Mutations in a minibinder against a DUF1273 domain-containing protein

The target is a DUF1273 domain-containing protein from Clostridia.

Target sequence: MNCSDSRPDFEGKQSNTLSCPALNVAFTGHRADSLPWGFNESSDECRKLKADLLCAISCAYAEGKRCFLSGMASGVDIYAAEAVLQLRETLPGIALVCVFPCPSRDSRSAAIAAAADSVIVLSSEYCAGCMKRRNRFLVENASMLIAVYDGRRTGGTFQTVGMAARRGLRTVILNPAAKNV

Starting binder sequence: QDRRRRRRVRRFLRRLFQIFIRAAFPSPRQRRRAQRAFRRKVRSFAGNKREGLRQFLGFVRGLIRRFRRQ

Computed backbone of the complex, before any changes:
Amino acid sequence: MNCSDSRPDFEGKQSNTLSCPALNVAFTGHRADSLPWGFNESSDECRKLKADLLCAISCAYAEGKRCFLSGMASGVDIYAAEAVLQLRETLPGIALVCVFPCPSRDSRSAAIAAAADSVIVLSSEYCAGCMKRRNRFLVENASMLIAVYDGRRTGGTFQTVGMAARRGLRTVILNPAAKNV
Amino acid sequence: QDRRRRRRVRRFLRRLFQIFIRAAFPSPRQRRRAQRAFRRKVRSFAGNKREGLRQFLGFVRGLIRRFRRQ
């Protein structure tokens, strides 16, 4: 059931609970070393992806979504989290929730988490399967998935897209390998 | 008042557009062209935030696609 108070709040107060998944959007996507441009974020391809993420997040916001969940893995998860923070300057009520499978030592993710609206750490330490549990948590707490996904049938992004499909999440696919998207 | 609402929506969309052009267009020349296109289009967007934002996003997506064909 959708939350009863779903009108756009362009100048409203901050509100963020995971008890209302209807307003929540999860991200999934490839790690930096699996993207066509690797770690070269100044490439035209990476700039294109970041612009597409801004569009997809803004479109979801226009539909009434407010809370955006990132799993904080390298690559897409970081770009998506940073995009939400950039849009928060202008889109009232938009929120970033960082969901870590376990504590992270990465300085970029720490800076994002310090600025985020909420931070969830699912386990006090690394364990086998913590990444899959993090991915399941994202899908279970959202009604929409924004996936940066090239169609490969292996890896964490493929698994998360599959989980979202089985749960009936509305899914938006951005293909990082496409030349004209 | 309708006029005041329309001005607020345009101001809101103008601020949002600056985020998009910085992300999408690295060169000053591309940004200037994008800004000119936006200025011509912004008056055609609906005067309420929800519909205006939807129309704006359609415009921005189209603009980014056009510049990618270079």

All structures and binding outcomes here are predictions from modeled complexes, not measurements.

1. The Phe12→Leu, Ile64→Glu form of the binder is predicted to grip the target far less tightly than the parent sequence, here the starting design. In helix 1, Phe12 rests on target Thr90 and Leu91, whereas the smaller leucine reaches only Leu91. In helix 3, Glu64 brings a negative charge near target Asp52. Lost packing and repulsion may both contribute.

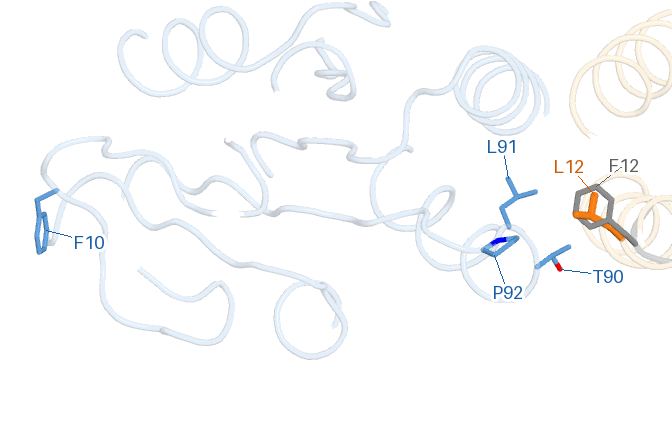
Phe12→Leu near target Thr90 and Leu91, with the old side chain gray, the new one orange and target residues blue. Throughout, dashed lines are the polar contacts of just the one model drawn; only those that persist from model to model count as bonds in the text.

2. Introduced into the parent sequence, Leu57→Ala and Arg68→Lys produce a large predicted loss in binding. Both lie in helix 3. Leu57 covers target Ser58 and Cys59, while alanine meets only Cys55. Lys68 stays positive but gives up arginine's salt bridge to target Asp52 and its contact with Lys48, lying against Asp44 instead.

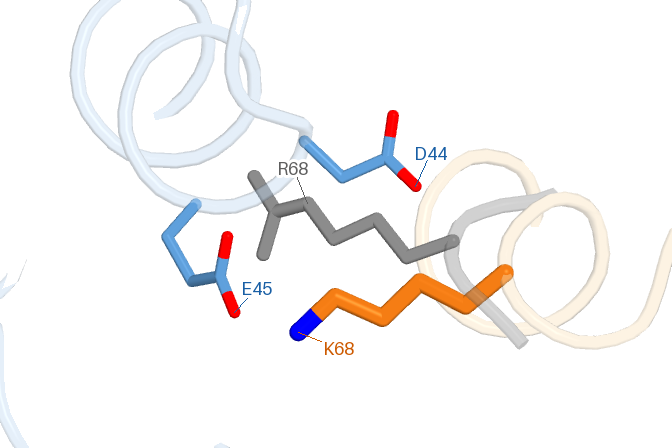
Arg68→Lys near target Asp44 and Glu45, with the old binder laid onto the new pose.

3. The predicted effect of Phe20→Ala and Pro26→Ile on binding is strongly detrimental. The variant has no reliable placement on the target. In the parent, Phe20 of helix 1 lies against target Leu54 and Cys55, and Pro26, in a loop, against Arg47. Removing the aromatic ring probably leaves a gap, and replacing proline may loosen the loop.

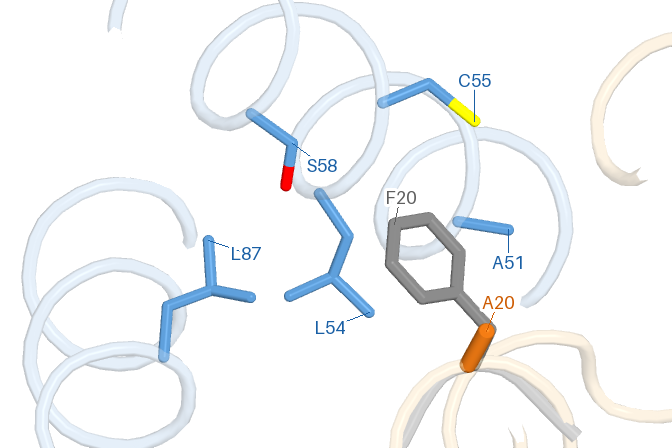
Phe20→Ala near target Leu54 and Cys55, with the variant laid onto the earlier design's pose.

4. For the Leu16→His, Ala24→Val variant, the computed strength of binding shrinks sharply. Its position on the target is uncertain. Both mutations fall in helix 1, where Leu16 sits on target Thr90 and Leu91 and Ala24 grazes Ala51. A polar ring may suit the leucine's site poorly, and valine may crowd its own.

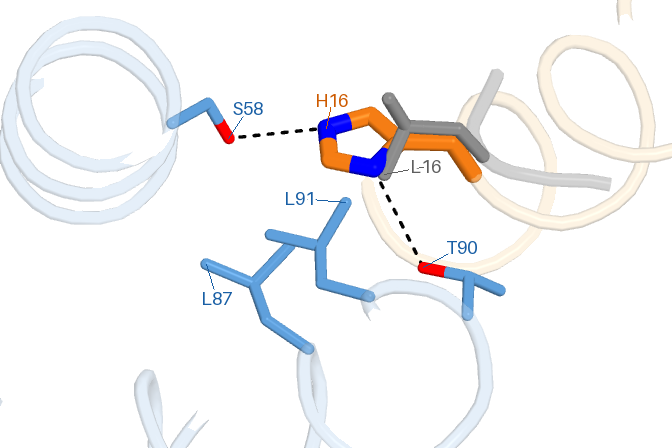
Leu16→His near target Leu87, Thr90 and Leu91.

5. With Leu57→Gln and Val60→Phe in place, the binder is expected to bind much worse. It shifts on the target. Gln57 lies on target Cys55 and Cys59 instead of Ser58 and Cys59, while Phe60 exchanges valine's faint contact with Cys55 for an equally faint one with Ala51. The shift suggests that helix 3 accommodates the amide, the ring or both poorly.

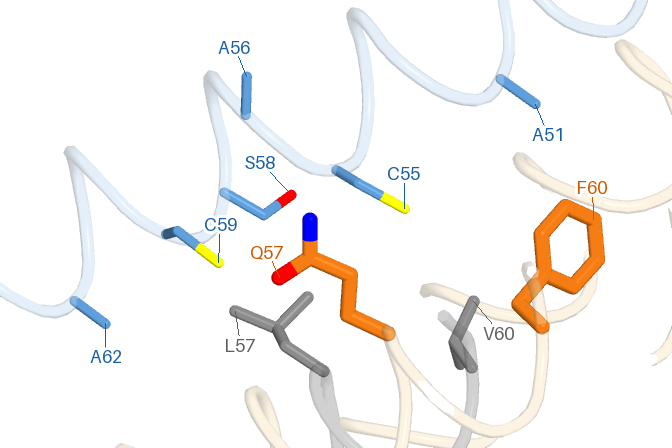
Leu57→Gln and Val60→Phe near target Ala51, Cys55, Ser58 and Cys59.

6. The Phe12→His, Arg61→Val form is predicted to hold the target far less tightly. His12 only brushes target Thr90, Leu16 loses Thr90 and Leu91, and Ile19 loses Leu87. Val61 in helix 3 gains target Cys55 and Arg15 gains Thr90, but these apparently cannot offset the loosened hydrophobic face of helix 1.

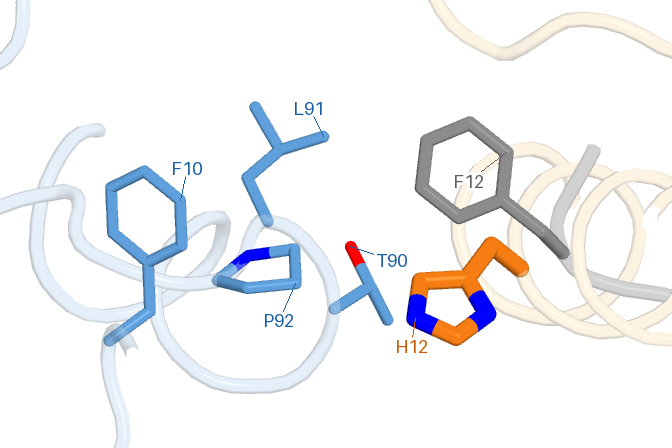
Phe12→His near target Thr90 and Leu91.

7. Introduced together, Leu16→Ala and Arg50→Lys produce a large loss in predicted binding. No dependable binding arrangement emerges. Alanine is probably too short to replace leucine against target Thr90 and Leu91. The helix 3 mutation looks milder, since it keeps the charge of an arginine that only skims target Ala62 and Glu63, but its share is unknown.

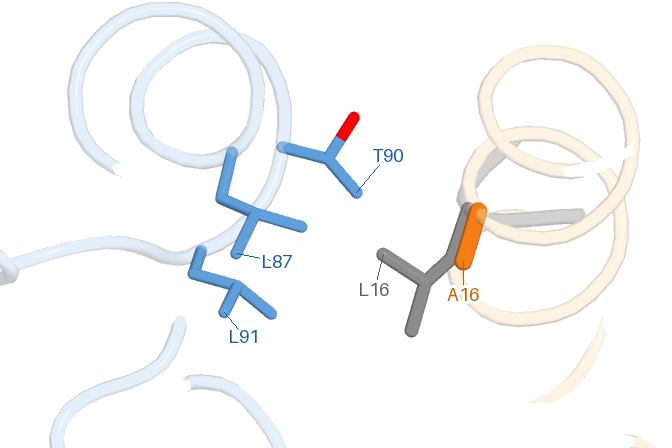
Leu16→Ala near target Thr90 and Leu91, with the variant laid onto the earlier design's pose.

8. The modeled effect of Leu53→Val and Val60→Ser on binding is very unfavorable. The variant cannot be placed with confidence. In the parent, Leu53 leans on target Ala62 and Val60 lightly touches Cys55. Both replacements are smaller and less inclined to form helix, so they may weaken helix 3 as well as its contacts.

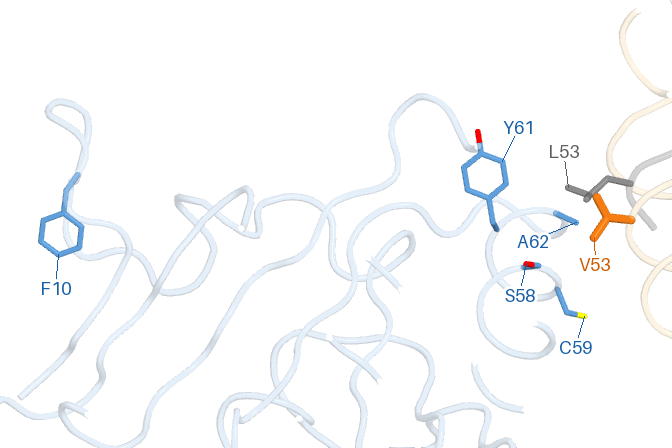
Leu53→Val near target Ser58, Tyr61 and Ala62.

9. For the Phe12→Met, Ile19→Trp variant, predicted binding strength falls steeply. How it would sit on the target is unclear. Ile19 of helix 1 normally nestles among target Leu54, Gln86 and Leu87, where tryptophan may be too bulky. Methionine keeps position 12 nonpolar but lacks the flat ring that covers target Thr90 and Leu91.

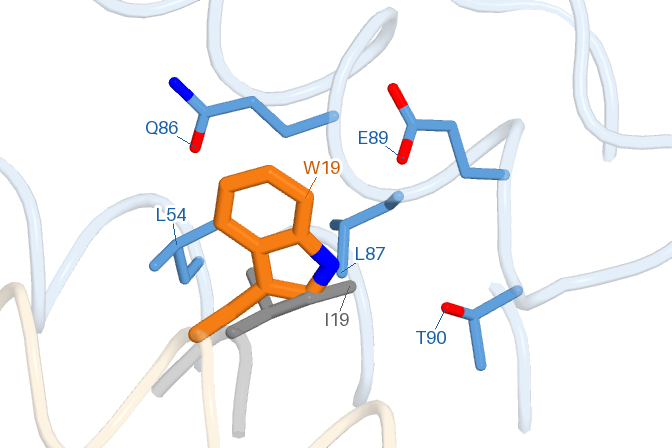
Ile19→Trp near target Leu54, Gln86 and Leu87.

10. With Arg8→Pro and Leu16→Ile in place, the binder is expected to bind much worse. Ile16 keeps target Leu91 but loses Thr90. Position 8 makes no lasting contact with either side chain, yet proline lacks the backbone hydrogen bond donor that a helix uses. Distortion of helix 1 could therefore matter as much as the altered branching at position 16.

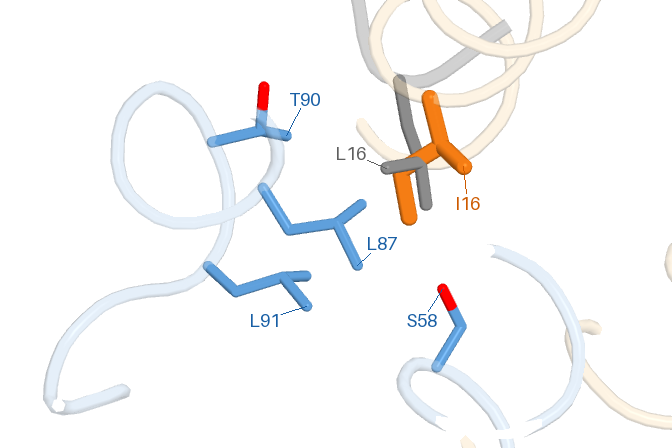
Leu16→Ile near target Thr90 and Leu91.

11. The Leu16→Asn, Lys49→Phe form is predicted to grip far less tightly. Asn16 trades leucine's packing on target Thr90 and Leu91 for a hydrogen bond to Thr90. In helix 3, Phe49 reaches target Tyr61, where lysine had no steady partner. Neither new contact seems to repay the lost nonpolar surface.

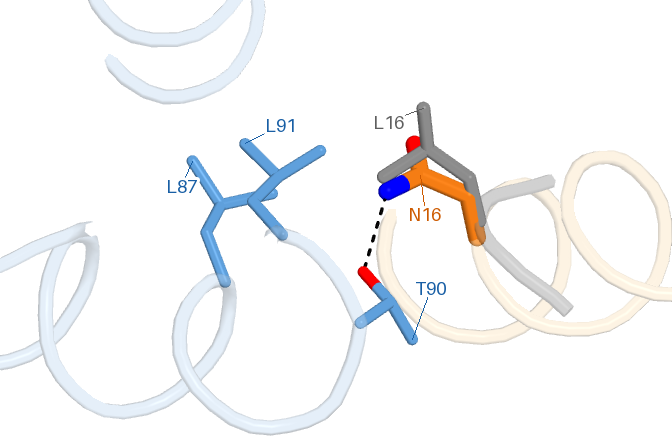
Leu16→Asn near target Thr90 and Leu91.

12. Introduced into the parent sequence, Arg14→Gly and Arg54→Leu produce a predicted gain in binding. Neither arginine holds a steady contact, and Gly14 in helix 1 makes none either. The binder's new Leu54, in helix 3, settles against target Ala62, which its neighbor Leu53 also contacts. This extension of the nonpolar patch is a plausible cause, although neither mutation is tested alone. Both carry forward into the new parent sequence.

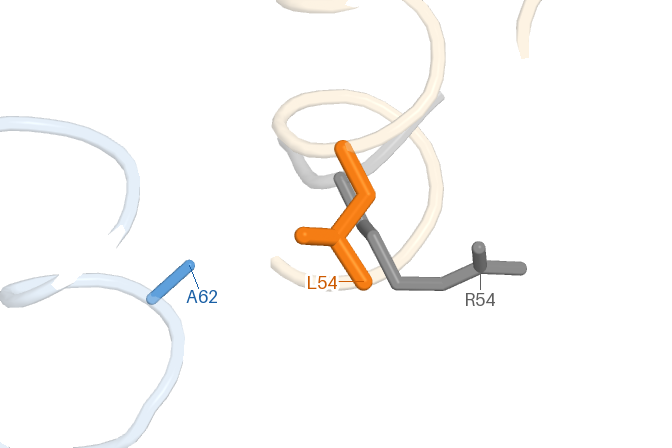
Arg54→Leu near target Ala62.

13. The predicted effect of Ile19→Gln and Ala23→Asp on binding is detrimental. Gln19 stays against target Gln86 and adds a backbone hydrogen bond with it and a hydrogen bond to Glu89, but loses Leu54. One turn along helix 1, Asp23 makes only glancing contacts, with no salt bridge to target Arg47 or Lys50. Polar groups appear to be a poor exchange for nonpolar ones beside target Leu54.

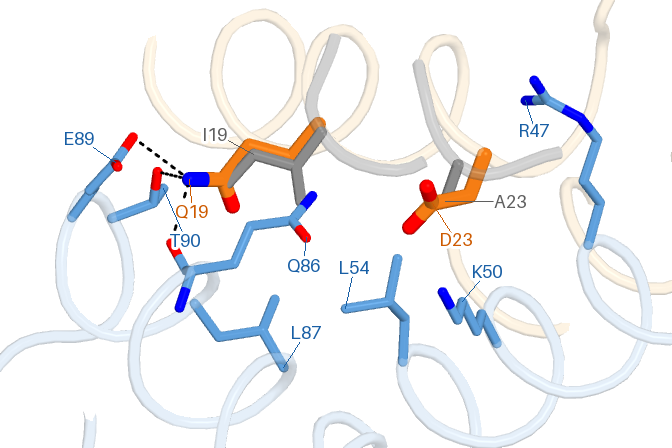
Ile19→Gln and Ala23→Asp near target Lys50, Leu54, Gln86 and Glu89.

14. For the Ala23→Thr, Arg68→Met variant, the predicted strength of binding grows. Ala23 scarcely reaches target Arg47 and Leu54, whereas threonine packs against Lys50 and Leu54. Met68 keeps the contact with target Lys48 without setting one positive charge beside another. Elsewhere, Arg22 forms a salt bridge with target Glu89 and Leu16 loses Thr90. Fuller packing and better charge pairing may both help, and the two mutations join the parent sequence.

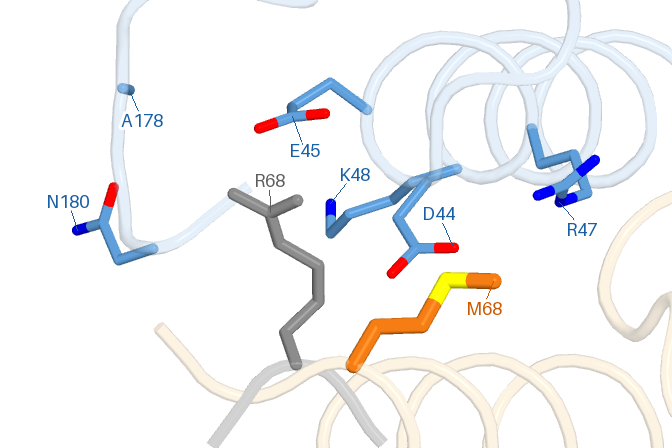
Arg68→Met near target Asp44, Arg47 and Lys48.

15. With Phe20→Met and Arg50→Trp in place, the binder is expected to bind worse. Met20 retains target Leu54 and Cys55. Trp50 lies on target Tyr61 and Ala62 but forfeits the hydrogen bond that Arg50 now makes to the Ala62 backbone. Leu16 regains target Thr90 and Met68 reaches Asp44, while the Arg22 salt bridge disappears. The lost polar links, or methionine's greater flexibility, may outweigh the added packing.

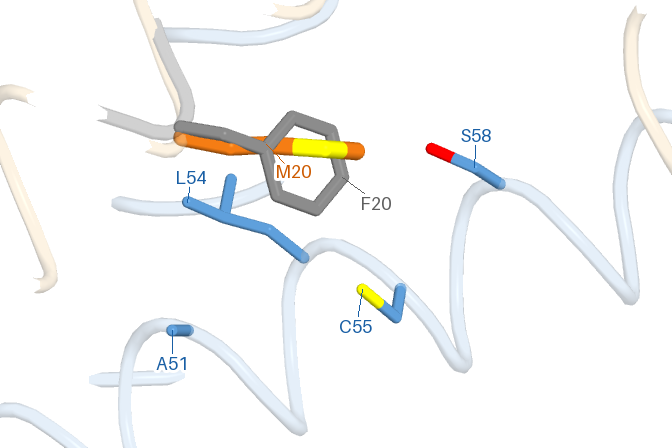
Phe20→Met near target Leu54 and Cys55.

16. The Leu53→Trp, Leu57→Lys form is predicted to grip the target far less tightly. Trp53 spreads beyond target Ala62 onto Ser58, Tyr61 and Leu91, while the binder's Leu16 loses Leu91 and its Leu54 loses Ala62. Lys57 trades target Ser58 for Cys55 and keeps Cys59, with no salt bridge for its charge. The large ring seems to displace its neighbors, and lysine may be costly on this uncharged surface.

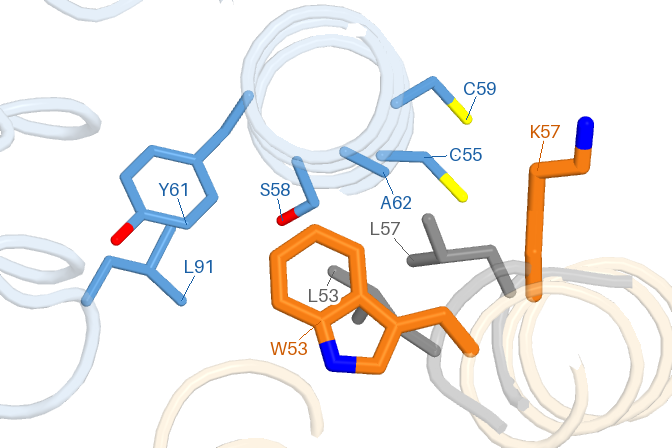
Leu53→Trp and Leu57→Lys near target Cys55, Ser58, Cys59, Tyr61, Ala62 and Leu91.

17. Introduced into the parent sequence, Ile19→Phe and Arg61→Trp produce a large predicted loss in binding. The model gives no trustworthy placement. In the parent, Ile19 fits against target Leu54, Gln86 and Leu87, and Arg61 lies on Cys55. Either ring may crowd the interface, and steric strain at position 19 would agree with the tryptophan in variant 9.

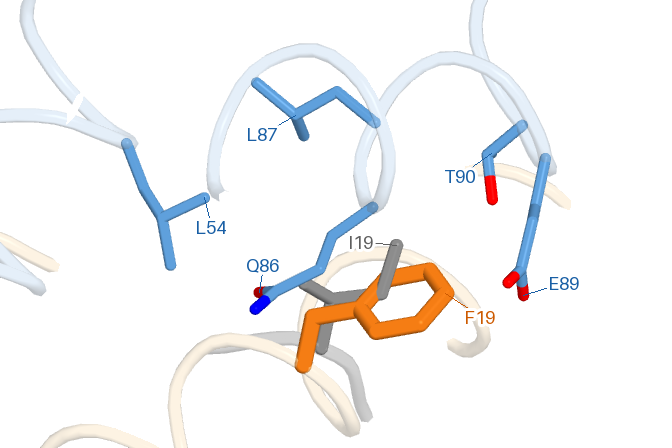
Ile19→Phe near target Leu54, Gln86 and Leu87.

The best design overall is variant 14, which carries Arg14→Gly, Ala23→Thr, Arg54→Leu and Arg68→Met. It is predicted to bind better than the starting design, and its interface is modeled with confidence.

Final binder sequence: QDRRRRRRVRRFLGRLFQIFIRTAFPSPRQRRRAQRAFRRKVRSFAGNKREGLLQFLGFVRGLIRRFMRQ

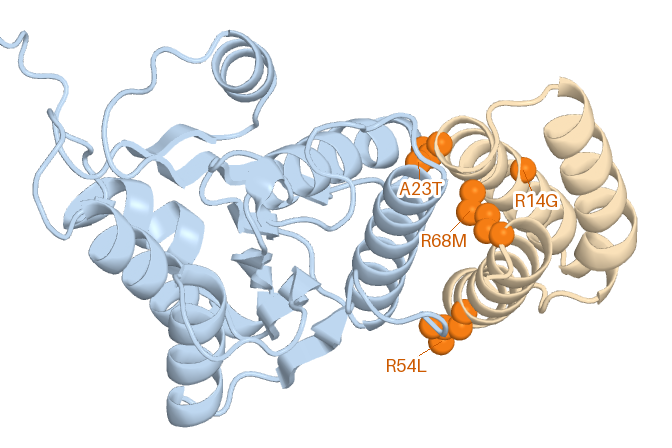
The whole final complex, with the target pale blue, the binder pale orange and the side chains that differ from the start as orange spheres.

The predictions favor two binder helices with closely fitted nonpolar faces, though paired mutations make each positional preference an inference. Helix 1 offers an aromatic Phe12 to target Thr90 and Leu91, an aliphatic Leu16 to Leu91, a compact Ile19 to Leu54, Gln86 and Leu87, and Phe20 to Leu54 and Cys55. A small, uncharged Thr23 fills in beside target Lys50 and Leu54, and the loop's Pro26 meets Arg47. Helix 3 sets leucines 53 and 54 on target Ala62, Leu57 on Ser58 and Cys59, Arg61 on Cys55 and a neutral Met68 on Lys48. Polar links complement this packing, from Arg22 to target Glu89 and from Arg50 to the Ala62 backbone.

The predictions disfavor smaller or polar replacements at binder positions 12, 16, 19, 20, 53 and 57, large rings at 19 and 53, an acid near target Asp52, and proline within helix 1. The favored variants leave the existing hydrophobic core intact and add modest packing at its edges.